# Fitting a minibinder to a DUF4926 protein

A glycine sits in a loop of the target, offering a binder its backbone and no side chain. The target is a DUF4926 domain-containing protein from Escherichia marmotae, and the binder is a helical miniprotein of 93 residues.

Target sequence, possibly one domain of the protein: MIINDTVELLVDIPCKNLKIGSIGVIVELLNDKKGNLYEVEFCNQNGETLTTVALSEKQIKKYLHHSNKT

Starting binder: MSRRARLRRLREAASIARETLERARGASPSVAIALKIALALLLREAFPDNEEAQLVFITGMPPGDSPEEKKEASIKAIERHLMFLERLIREAQ

Here is the predicted structure of the unmutated complex.
Amino acid sequence: MIINDTVELLVDIPCKNLKIGSIGVIVELLNDKKGNLYEVEFCNQNGETLTTVALSEKQIKKYLHHSNKT
Amino acid sequence: MSRRARLRRLREAASIARETLERARGASPSVAIALKIALALLLREAFPDNEEAQLVFITGMPPGDSPEEKKEASIKAIERHLMFLERLIREAQ
């Protein structure tokens, strides 16, 4: 996973008011040589930032915006 | 719109993003923030049918506790938008 990947949250994060299924964007790679930690920005439907949180690879999956890649 | 026409529009958007980046680096914090927001809105309007673009082109106030931190975040956002456009260009070629 790299900068600008869209991702889906796989766990609740109550202290940030984030729930499973929240969609965010990777804005920074925080663990440069291990590749396991990501800064993810979560926004409302208007593109406005709700919160930004550091997440491990296990807490997110790549969000597929459509099933057909052609 | 043809593949060639889409590629030209992508290259034009990337050129605007590059110019915006240079302007933001040399600007006051308030101007850099305004440039970041304006570019994001322009890019969302330019690619209304691209779901990924609508998620990537973040339009809100940049994070930070000070104007200088917000300027830094604005520059990073413009850089990410340019990176995304350059990826789309590579994919369209």

All structures and outcomes here come from a structure prediction model, and none has been tested by experiment.

That glycine, Gly47, pairs with the backbone of binder Thr59, while binder Ile58 lies against target Glu41 and Cys43. The binder's helix 2 reaches target Asn46, helix 3 meets Thr6, Ile23, Tyr63 and His65, and helix 4 covers Ile3, Asn4 and Val27. Each mutant is made from the best design so far, called the template, and compared with it.

## The helices and the loop facing Gly47

What happens when binder Phe84, which rests on target Asn4 from helix 4, is changed to His? Computed binding goes down, and the mutant has no reliable placement on the target. A smaller, more polar ring may cover this patch less well.

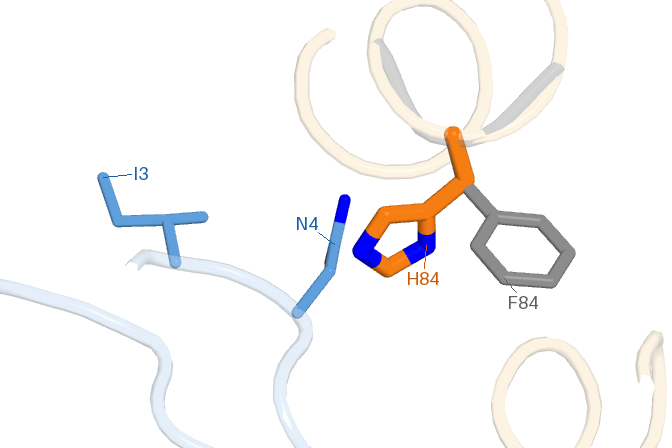
Phe84 to His overlaid on the template's pose, with the old side chain gray, the new one orange, and target Ile3 and Asn4 blue. Only one of the repeated predictions is pictured each time, with dashes for its possible hydrogen bonds; the text follows the consensus of the predictions, so the two can differ.

Binder Arg44 touches target Asn46, Leu55 covers Thr6 and Ile23, and Thr59 hydrogen-bonds to the backbone of Asn46 and Gly47. How does a mutant with Arg44 to Asn, Leu55 to Thr and Thr59 to Gln fare? It is disfavored by the calculation. Its position is uncertain, and no single edit can be blamed.

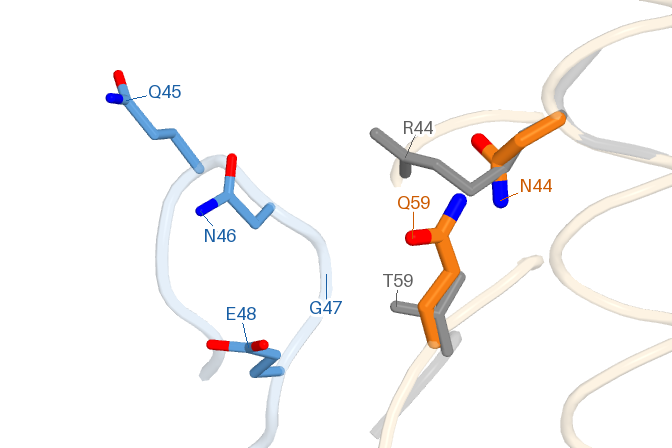
Thr59 to Gln and Arg44 to Asn, overlaid on the template's pose by target Gln45, Asn46, Gly47 and Glu48.

What about Leu55 to Tyr and Thr59 to Val, joined by Ile37 to Arg at a helix 2 position with no steady target contact? The modelled interaction gets stronger, and all three edits enter the template. Arg37 forms a salt bridge with target Glu48, and Tyr55 reaches His65 while still covering Thr6 and Ile23. Val59 gives up the hydrogen bond to Asn46 but keeps the backbone pairing and nestles against Gly47 and Glu48. Charge pairing and added packing may both help, though their shares are unknown.

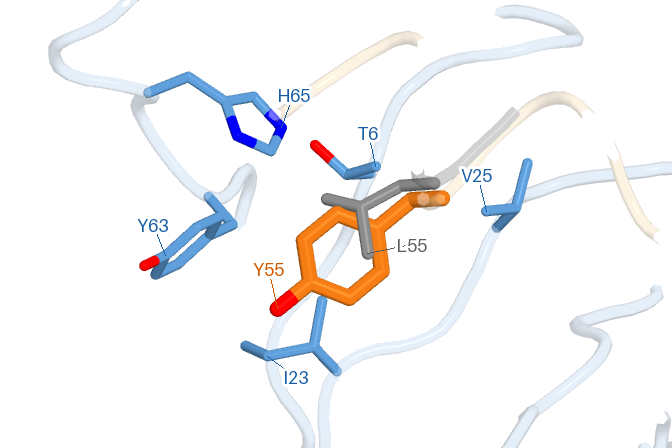
Leu55 to Tyr among target Thr6, Ile23, Val25, Tyr63 and His65.

In helix 3, binder Glu51 now hydrogen-bonds to target Tyr63 and His65. What follows from Glu51 to Pro together with Tyr55 to Arg? The predicted loss is large, and no convincing complex forms. Proline cannot make the glutamate's hydrogen bonds, and arginine brings charge toward nonpolar Ile23, so either could be responsible.

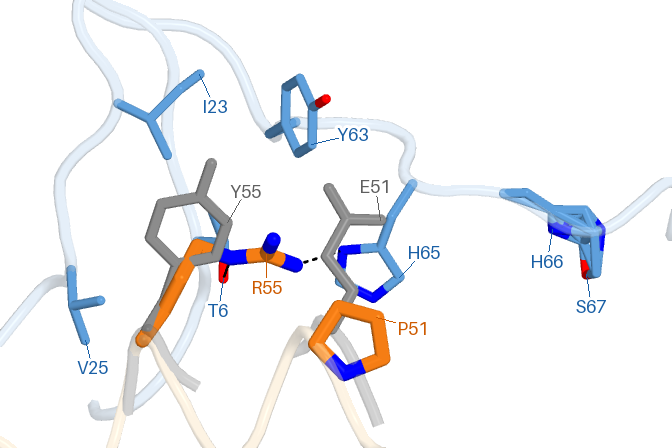
Tyr55 to Arg and Glu51 to Pro, with target residues including Thr6, Ile23, Tyr63 and His65.

Binder Gly60 also pairs with the backbone of target Gly47. What does Gly60 to Gln do in this loop? Computed binding drops sharply, leaving the binder's placement in doubt. The loop probably needs a shape or a close approach that is easiest without a side chain.

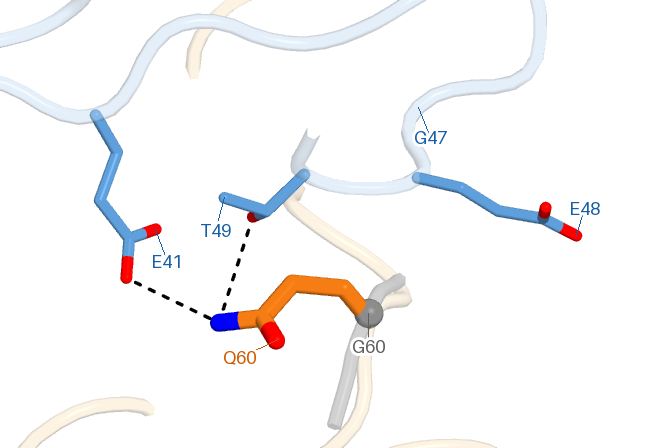
Gly60 to Gln beside target Glu41, Gly47, Glu48 and Thr49.

## The His65 patch and the outskirts

Suppose binder Glu51, the hydrogen-bonding partner of target Tyr63 and His65, becomes Tyr: which way does the prediction move? The modelled interaction gets much weaker. The ring lies against both residues but hydrogen-bonds to neither. Binder Arg87 gains a salt bridge with Asp5, while Arg44 loses touch with Asn46 and Tyr55 with His65. Packing seems a poor substitute for the glutamate's polar bonds.

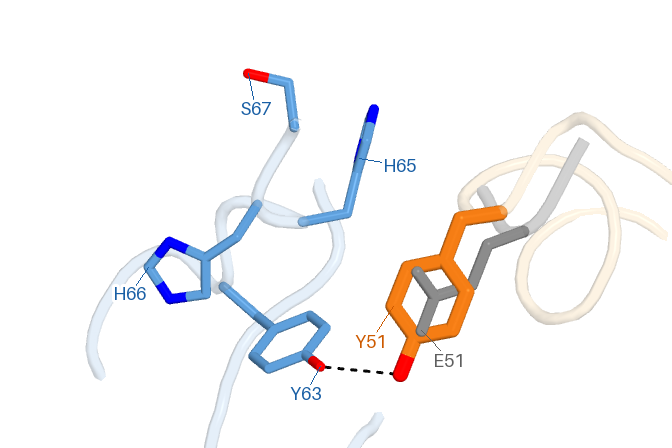
Glu51 to Tyr near target Tyr63, His65, His66 and Ser67.

Binder Glu52 leans on target His65, and the binder's loop residue Pro63 has no steady partner. What comes of Glu52 to Gln with Pro63 to Lys? This is a predicted gain, and both edits are carried forward. Gln52 stays on His65 and hydrogen-bonds to the backbone of Asn4, Lys63 forms a salt bridge with Glu39, and binder Arg87 pairs with Asp5. An amide can donate a hydrogen bond where a carboxylate cannot, and both edits make the binder more positive near acidic target residues. Either effect may contribute.

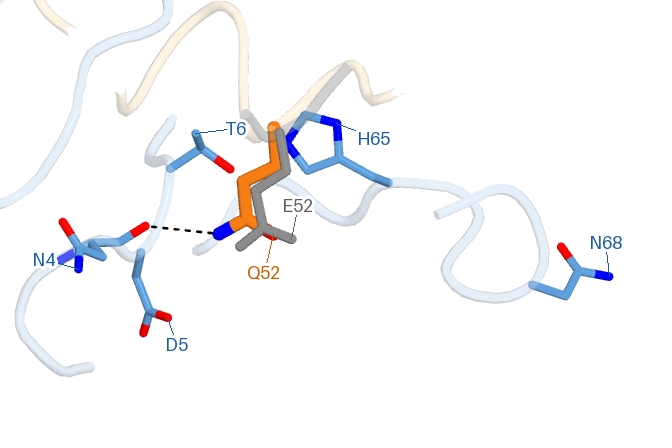
Glu52 to Gln with target Asn4, Asp5, Thr6, His65 and Asn68.

Does charge matter in helix 1, where Arg8 to Glu alters a binder residue with no lasting target contact? Computed binding stays about level, so the template keeps Arg8. Glutamate finds no partner either, which suggests the position lies outside the interface.

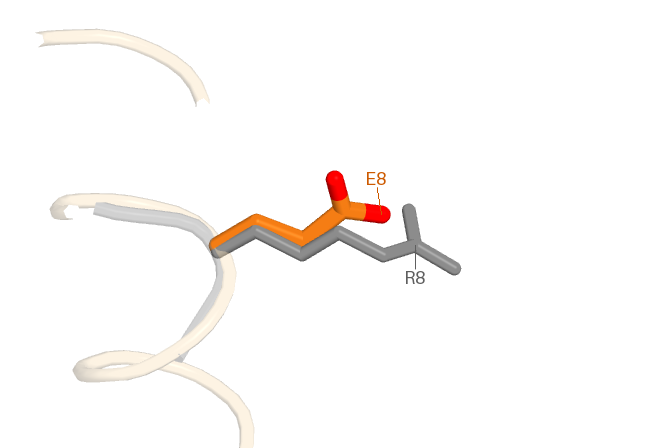
Arg8 to Glu, with no target residue close enough to draw.

Binder Arg6 grazes target Thr70, Val59 sits on Gly47 and Glu48, and Arg80 lies across Ile3 and Val27 while its backbone bonds to Asn4. How do Arg6 to Asp, Val59 to Leu and Arg80 to Asn fare together? The calculation strongly disfavors them and settles on no dependable complex. Short asparagine may lack arginine's reach across the nonpolar patch, but the other edits could matter as much.

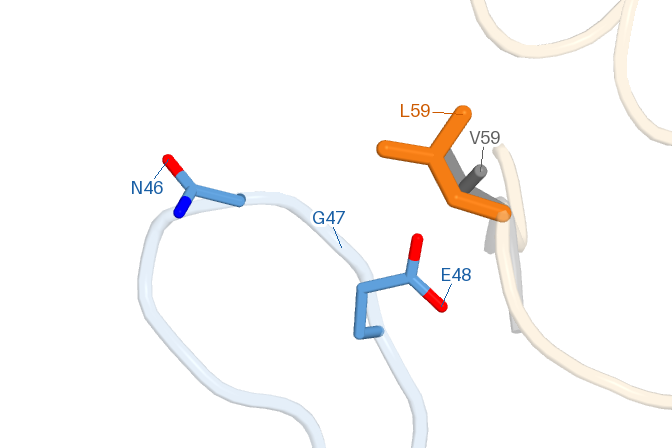
Val59 to Leu, overlaid on the template's pose by target Asn46, Gly47 and Glu48.

What about Asp65 to Glu, at a binder loop position with no steady hold on the target? The modelled interaction is essentially unchanged, and Asp65 stays. The longer side chain has the same charge and still makes no regular contact.

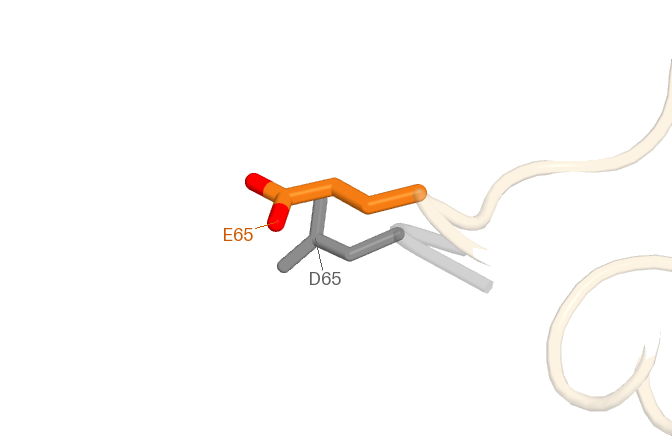
Asp65 to Glu, with no target residue within drawing range.

## Along the target loop from Gln45 to Glu48

Binder Arg44 now hydrogen-bonds to the backbone of target Gln45 and touches Asn46, while Gly60 pairs with Gly47. What do Arg44 to His and Gly60 to Lys bring? They bring a large predicted loss. His44 loses contact, and Lys60 trades the backbone pairing for a salt bridge with Glu41 and contact with Leu50. Binder Glu51 gains packing on target Tyr63, and binder Lys63 a hydrogen bond to Thr52, but Arg37 parts from Glu48, Tyr55 from His65 and Ile58 from Glu41. As with glutamine, a side chain at position 60 may upset the loop's fit, though His44 could share the blame.

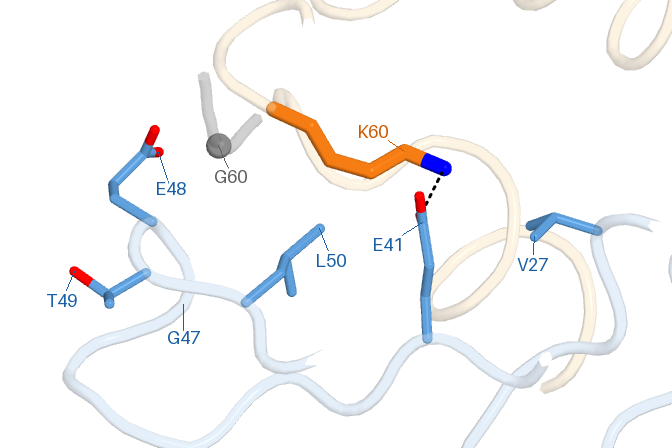
Gly60 to Lys among target Val27, Glu41, Gly47, Glu48, Thr49 and Leu50.

Binder Arg37 pairs with target Glu48, and Arg80 and Phe84 cover the patch around Ile3 and Asn4. What is the effect of Arg37 to Leu, Arg80 to Met and Phe84 to Trp? Computed binding falls steeply, with no trustworthy pose. Leucine cannot keep the salt bridge, the binder sheds positive charge, and tryptophan may crowd Asn4, but these causes cannot be separated.

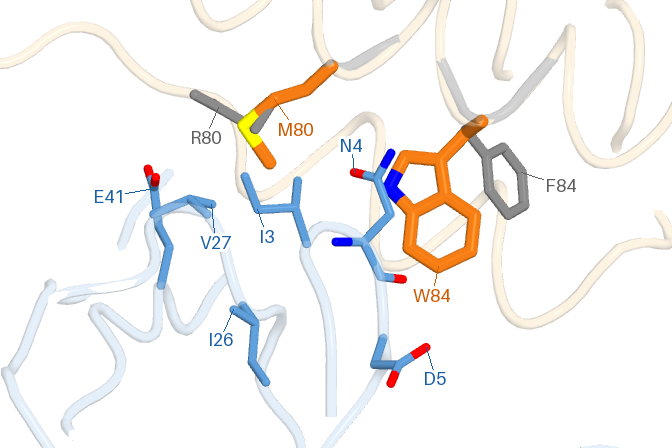
Arg80 to Met and Phe84 to Trp, overlaid on the template's pose near target residues including Ile3, Asn4 and Val27.

What if Arg37 to Asn and Arg44 to Tyr replace the binder arginines on this target loop, while Asn50 to Gln changes a residue that only brushes target Thr70? The mutant is heavily disfavored by the calculation and cannot be placed with confidence. Losing the long, charged side chains that reach Glu48 and Gln45 is a plausible cause.

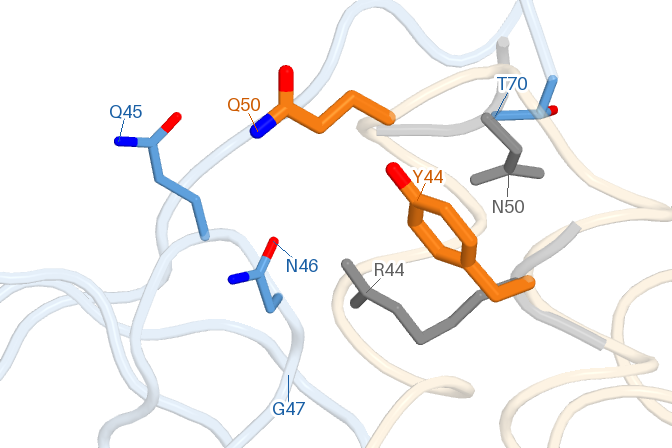
Arg44 to Tyr and Asn50 to Gln, overlaid on the template's pose with target Gln45, Asn46, Gly47 and Thr70.

## Helix 3 and its neighbors

Binder Val56 sits against target Asn4. What does the extra carbon of Val56 to Ile do? The modelled interaction weakens. Ile56 reaches Val25 as well as Asn4, and binder Glu51 settles against Tyr63, but Tyr55 leaves His65, Phe84 leaves Asn4, and Arg87 loses its bridge to Asp5. The added bulk seems to nudge helices 3 and 4 out of place.

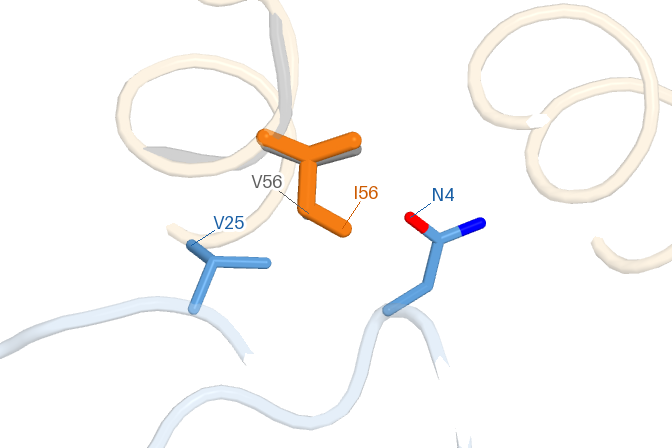
Val56 to Ile beside target Asn4 and Val25.

Binder Tyr55 spans target Thr6, Ile23 and His65. What happens when Tyr55 to Leu restores the starting residue? There is no clear predicted gain or loss, and the template retains Tyr. Leucine covers Thr6 and Ile23 without reaching His65, so that extra contact looks dispensable. The earlier gain that brought in Tyr55 may therefore owe more to Arg37 or Val59.

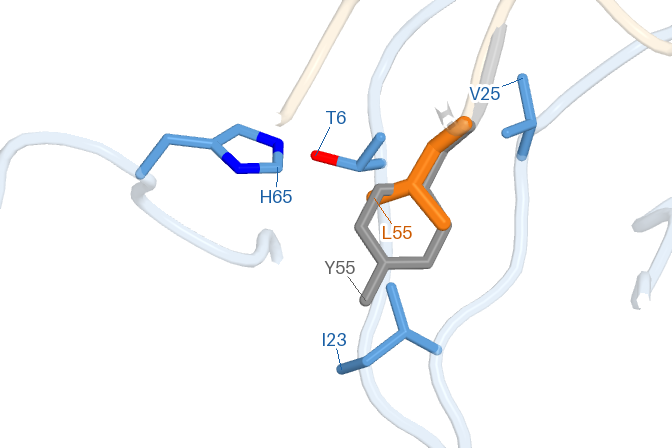
Tyr55 to Leu with target Thr6, Ile23, Val25 and His65.

Binder Pro48, in the loop before helix 3, has no steady target contact. Does Pro48 to Ala make a difference? Computed binding goes up, and Ala48 joins the template. Alanine has no steady partner either, so the contacts do not explain the result. A change in the loop's freedom is one possibility.

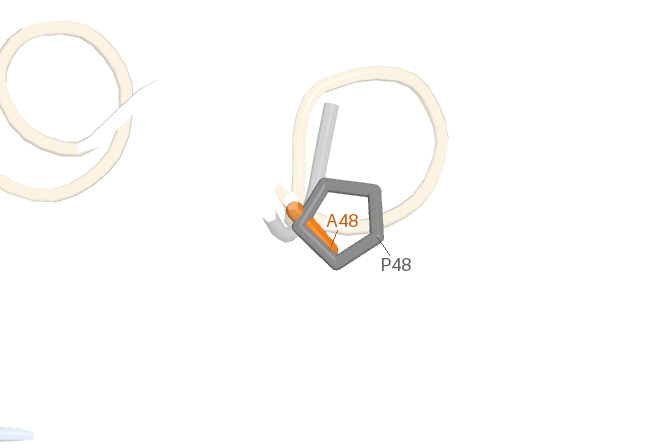
Pro48 to Ala, with no target residue near enough to show.

Binder Glu51 hydrogen-bonds to target His65, Tyr55 covers its usual patch, and Arg87 pairs with Asp5 while lying near the like charge of Lys62. Where do Glu51 to Asn, Tyr55 to Phe and Arg87 to Ile lead? The result is a predicted loss. Phe55 keeps the tyrosine's contacts, but Asn51 touches His65 without a hydrogen bond, and Ile87 has no lasting contact. The missing polar bonds probably outweigh any relief from repulsion.

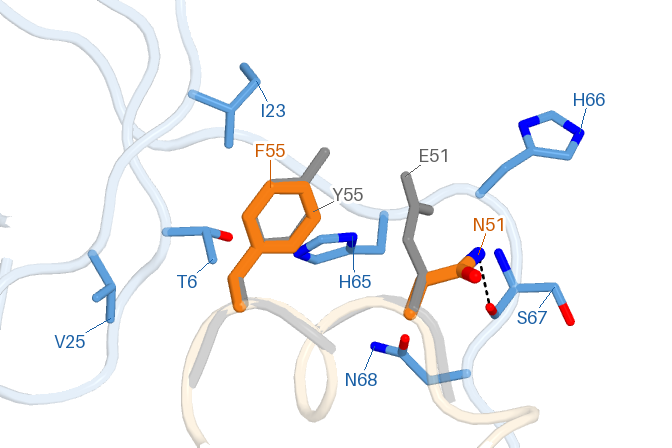
Tyr55 to Phe and Glu51 to Asn, with target residues including Thr6, Ile23 and His65.

Neither binder Gln54 in helix 3 nor Glu91 in helix 4 regularly touches the target. How does the model respond to Gln54 to Leu with Glu91 to His? Computed binding goes far down, and the complex is poorly defined. Direct contacts offer no explanation, although the binder's own fold might be affected.

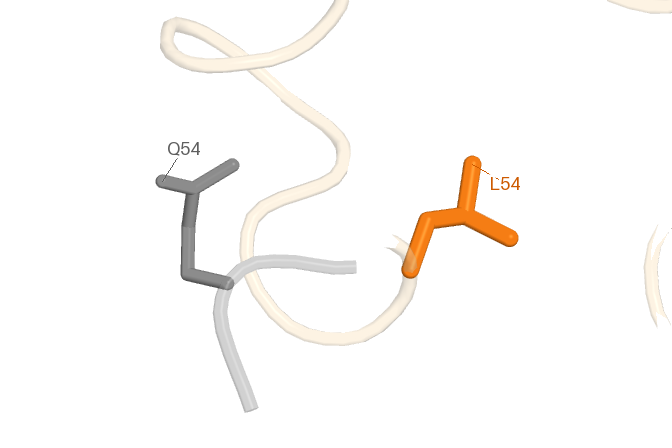
Gln54 to Leu overlaid on the template's pose, with no target residue close enough to draw.

With binder Val56 against target Asn4 and Met83 against Ile3, what comes of Val56 to Leu and Met83 to Phe? The modelled interaction becomes far weaker, and no reliable arrangement emerges. Crowding at position 56 would agree with the isoleucine result, but a rigid ring at position 83 could also fit badly.

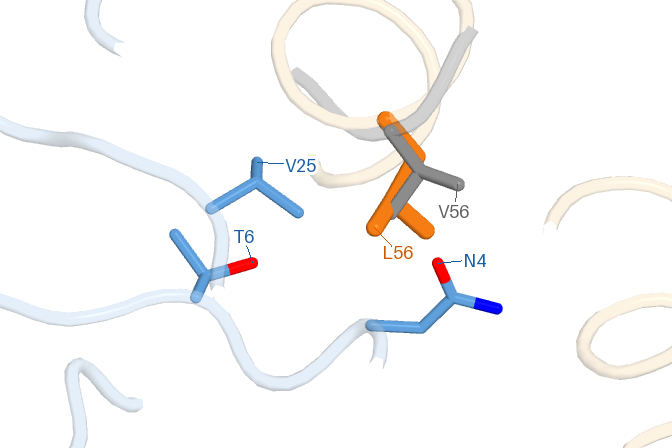
Val56 to Leu, overlaid on the template's pose by target Asn4, Thr6 and Val25.

## The whole interface

The best design carries Ile37 to Arg, Pro48 to Ala, Glu52 to Gln, Leu55 to Tyr, Thr59 to Val and Pro63 to Lys. It shows a large predicted gain over the start, and its interface is modelled with confidence.

Final binder: MSRRARLRRLREAASIARETLERARGASPSVAIALKRALALLLREAFADNEQAQYVFIVGMPKGDSPEEKKEASIKAIERHLMFLERLIREAQ

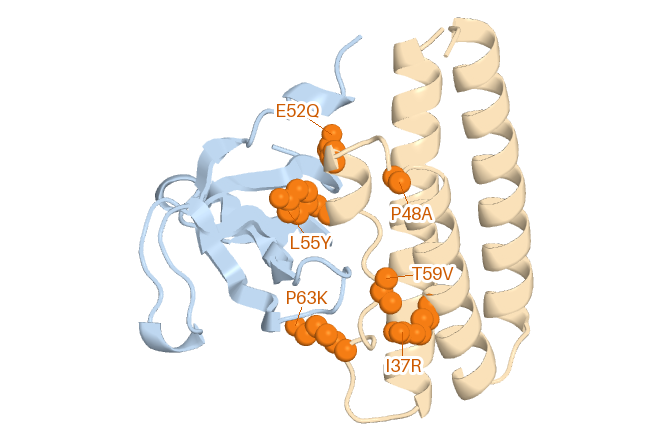
The final complex, with the target pale blue, the binder pale orange, and side chains that differ from the start as orange spheres.

The predictions favor a binder loop that pairs backbone to backbone with target Gly47, using Val59 and Gly60, with Ile58 against Glu41 and Cys43. Around it they favor long, positive side chains: Arg37 for target Glu48, Lys63 for Glu39, Arg87 for Asp5, and Arg44 for the Gln45 backbone. These charged residues are only ever edited alongside others, so their individual worth is uncertain.

On helix 3, the calculation prefers hydrogen-bonding side chains, with Glu51 facing target His65 and Gln52 reaching the Asn4 backbone. Position 55 can cover Thr6 and Ile23 with either Tyr or Leu, while position 56 does best with compact Val. In the preceding loop, Ala48 is favored over Pro. On helix 4, the long chains of Arg80 and Met83 and the ring of Phe84 cover target Ile3, Asn4 and Val27.

The predictions argue against a side chain at binder position 60, extra bulk at 56, His at 84, and replacements that give up the hydrogen bonding of Glu51. A new contact, even a salt bridge, tends not to raise computed binding when established ones are lost along the way.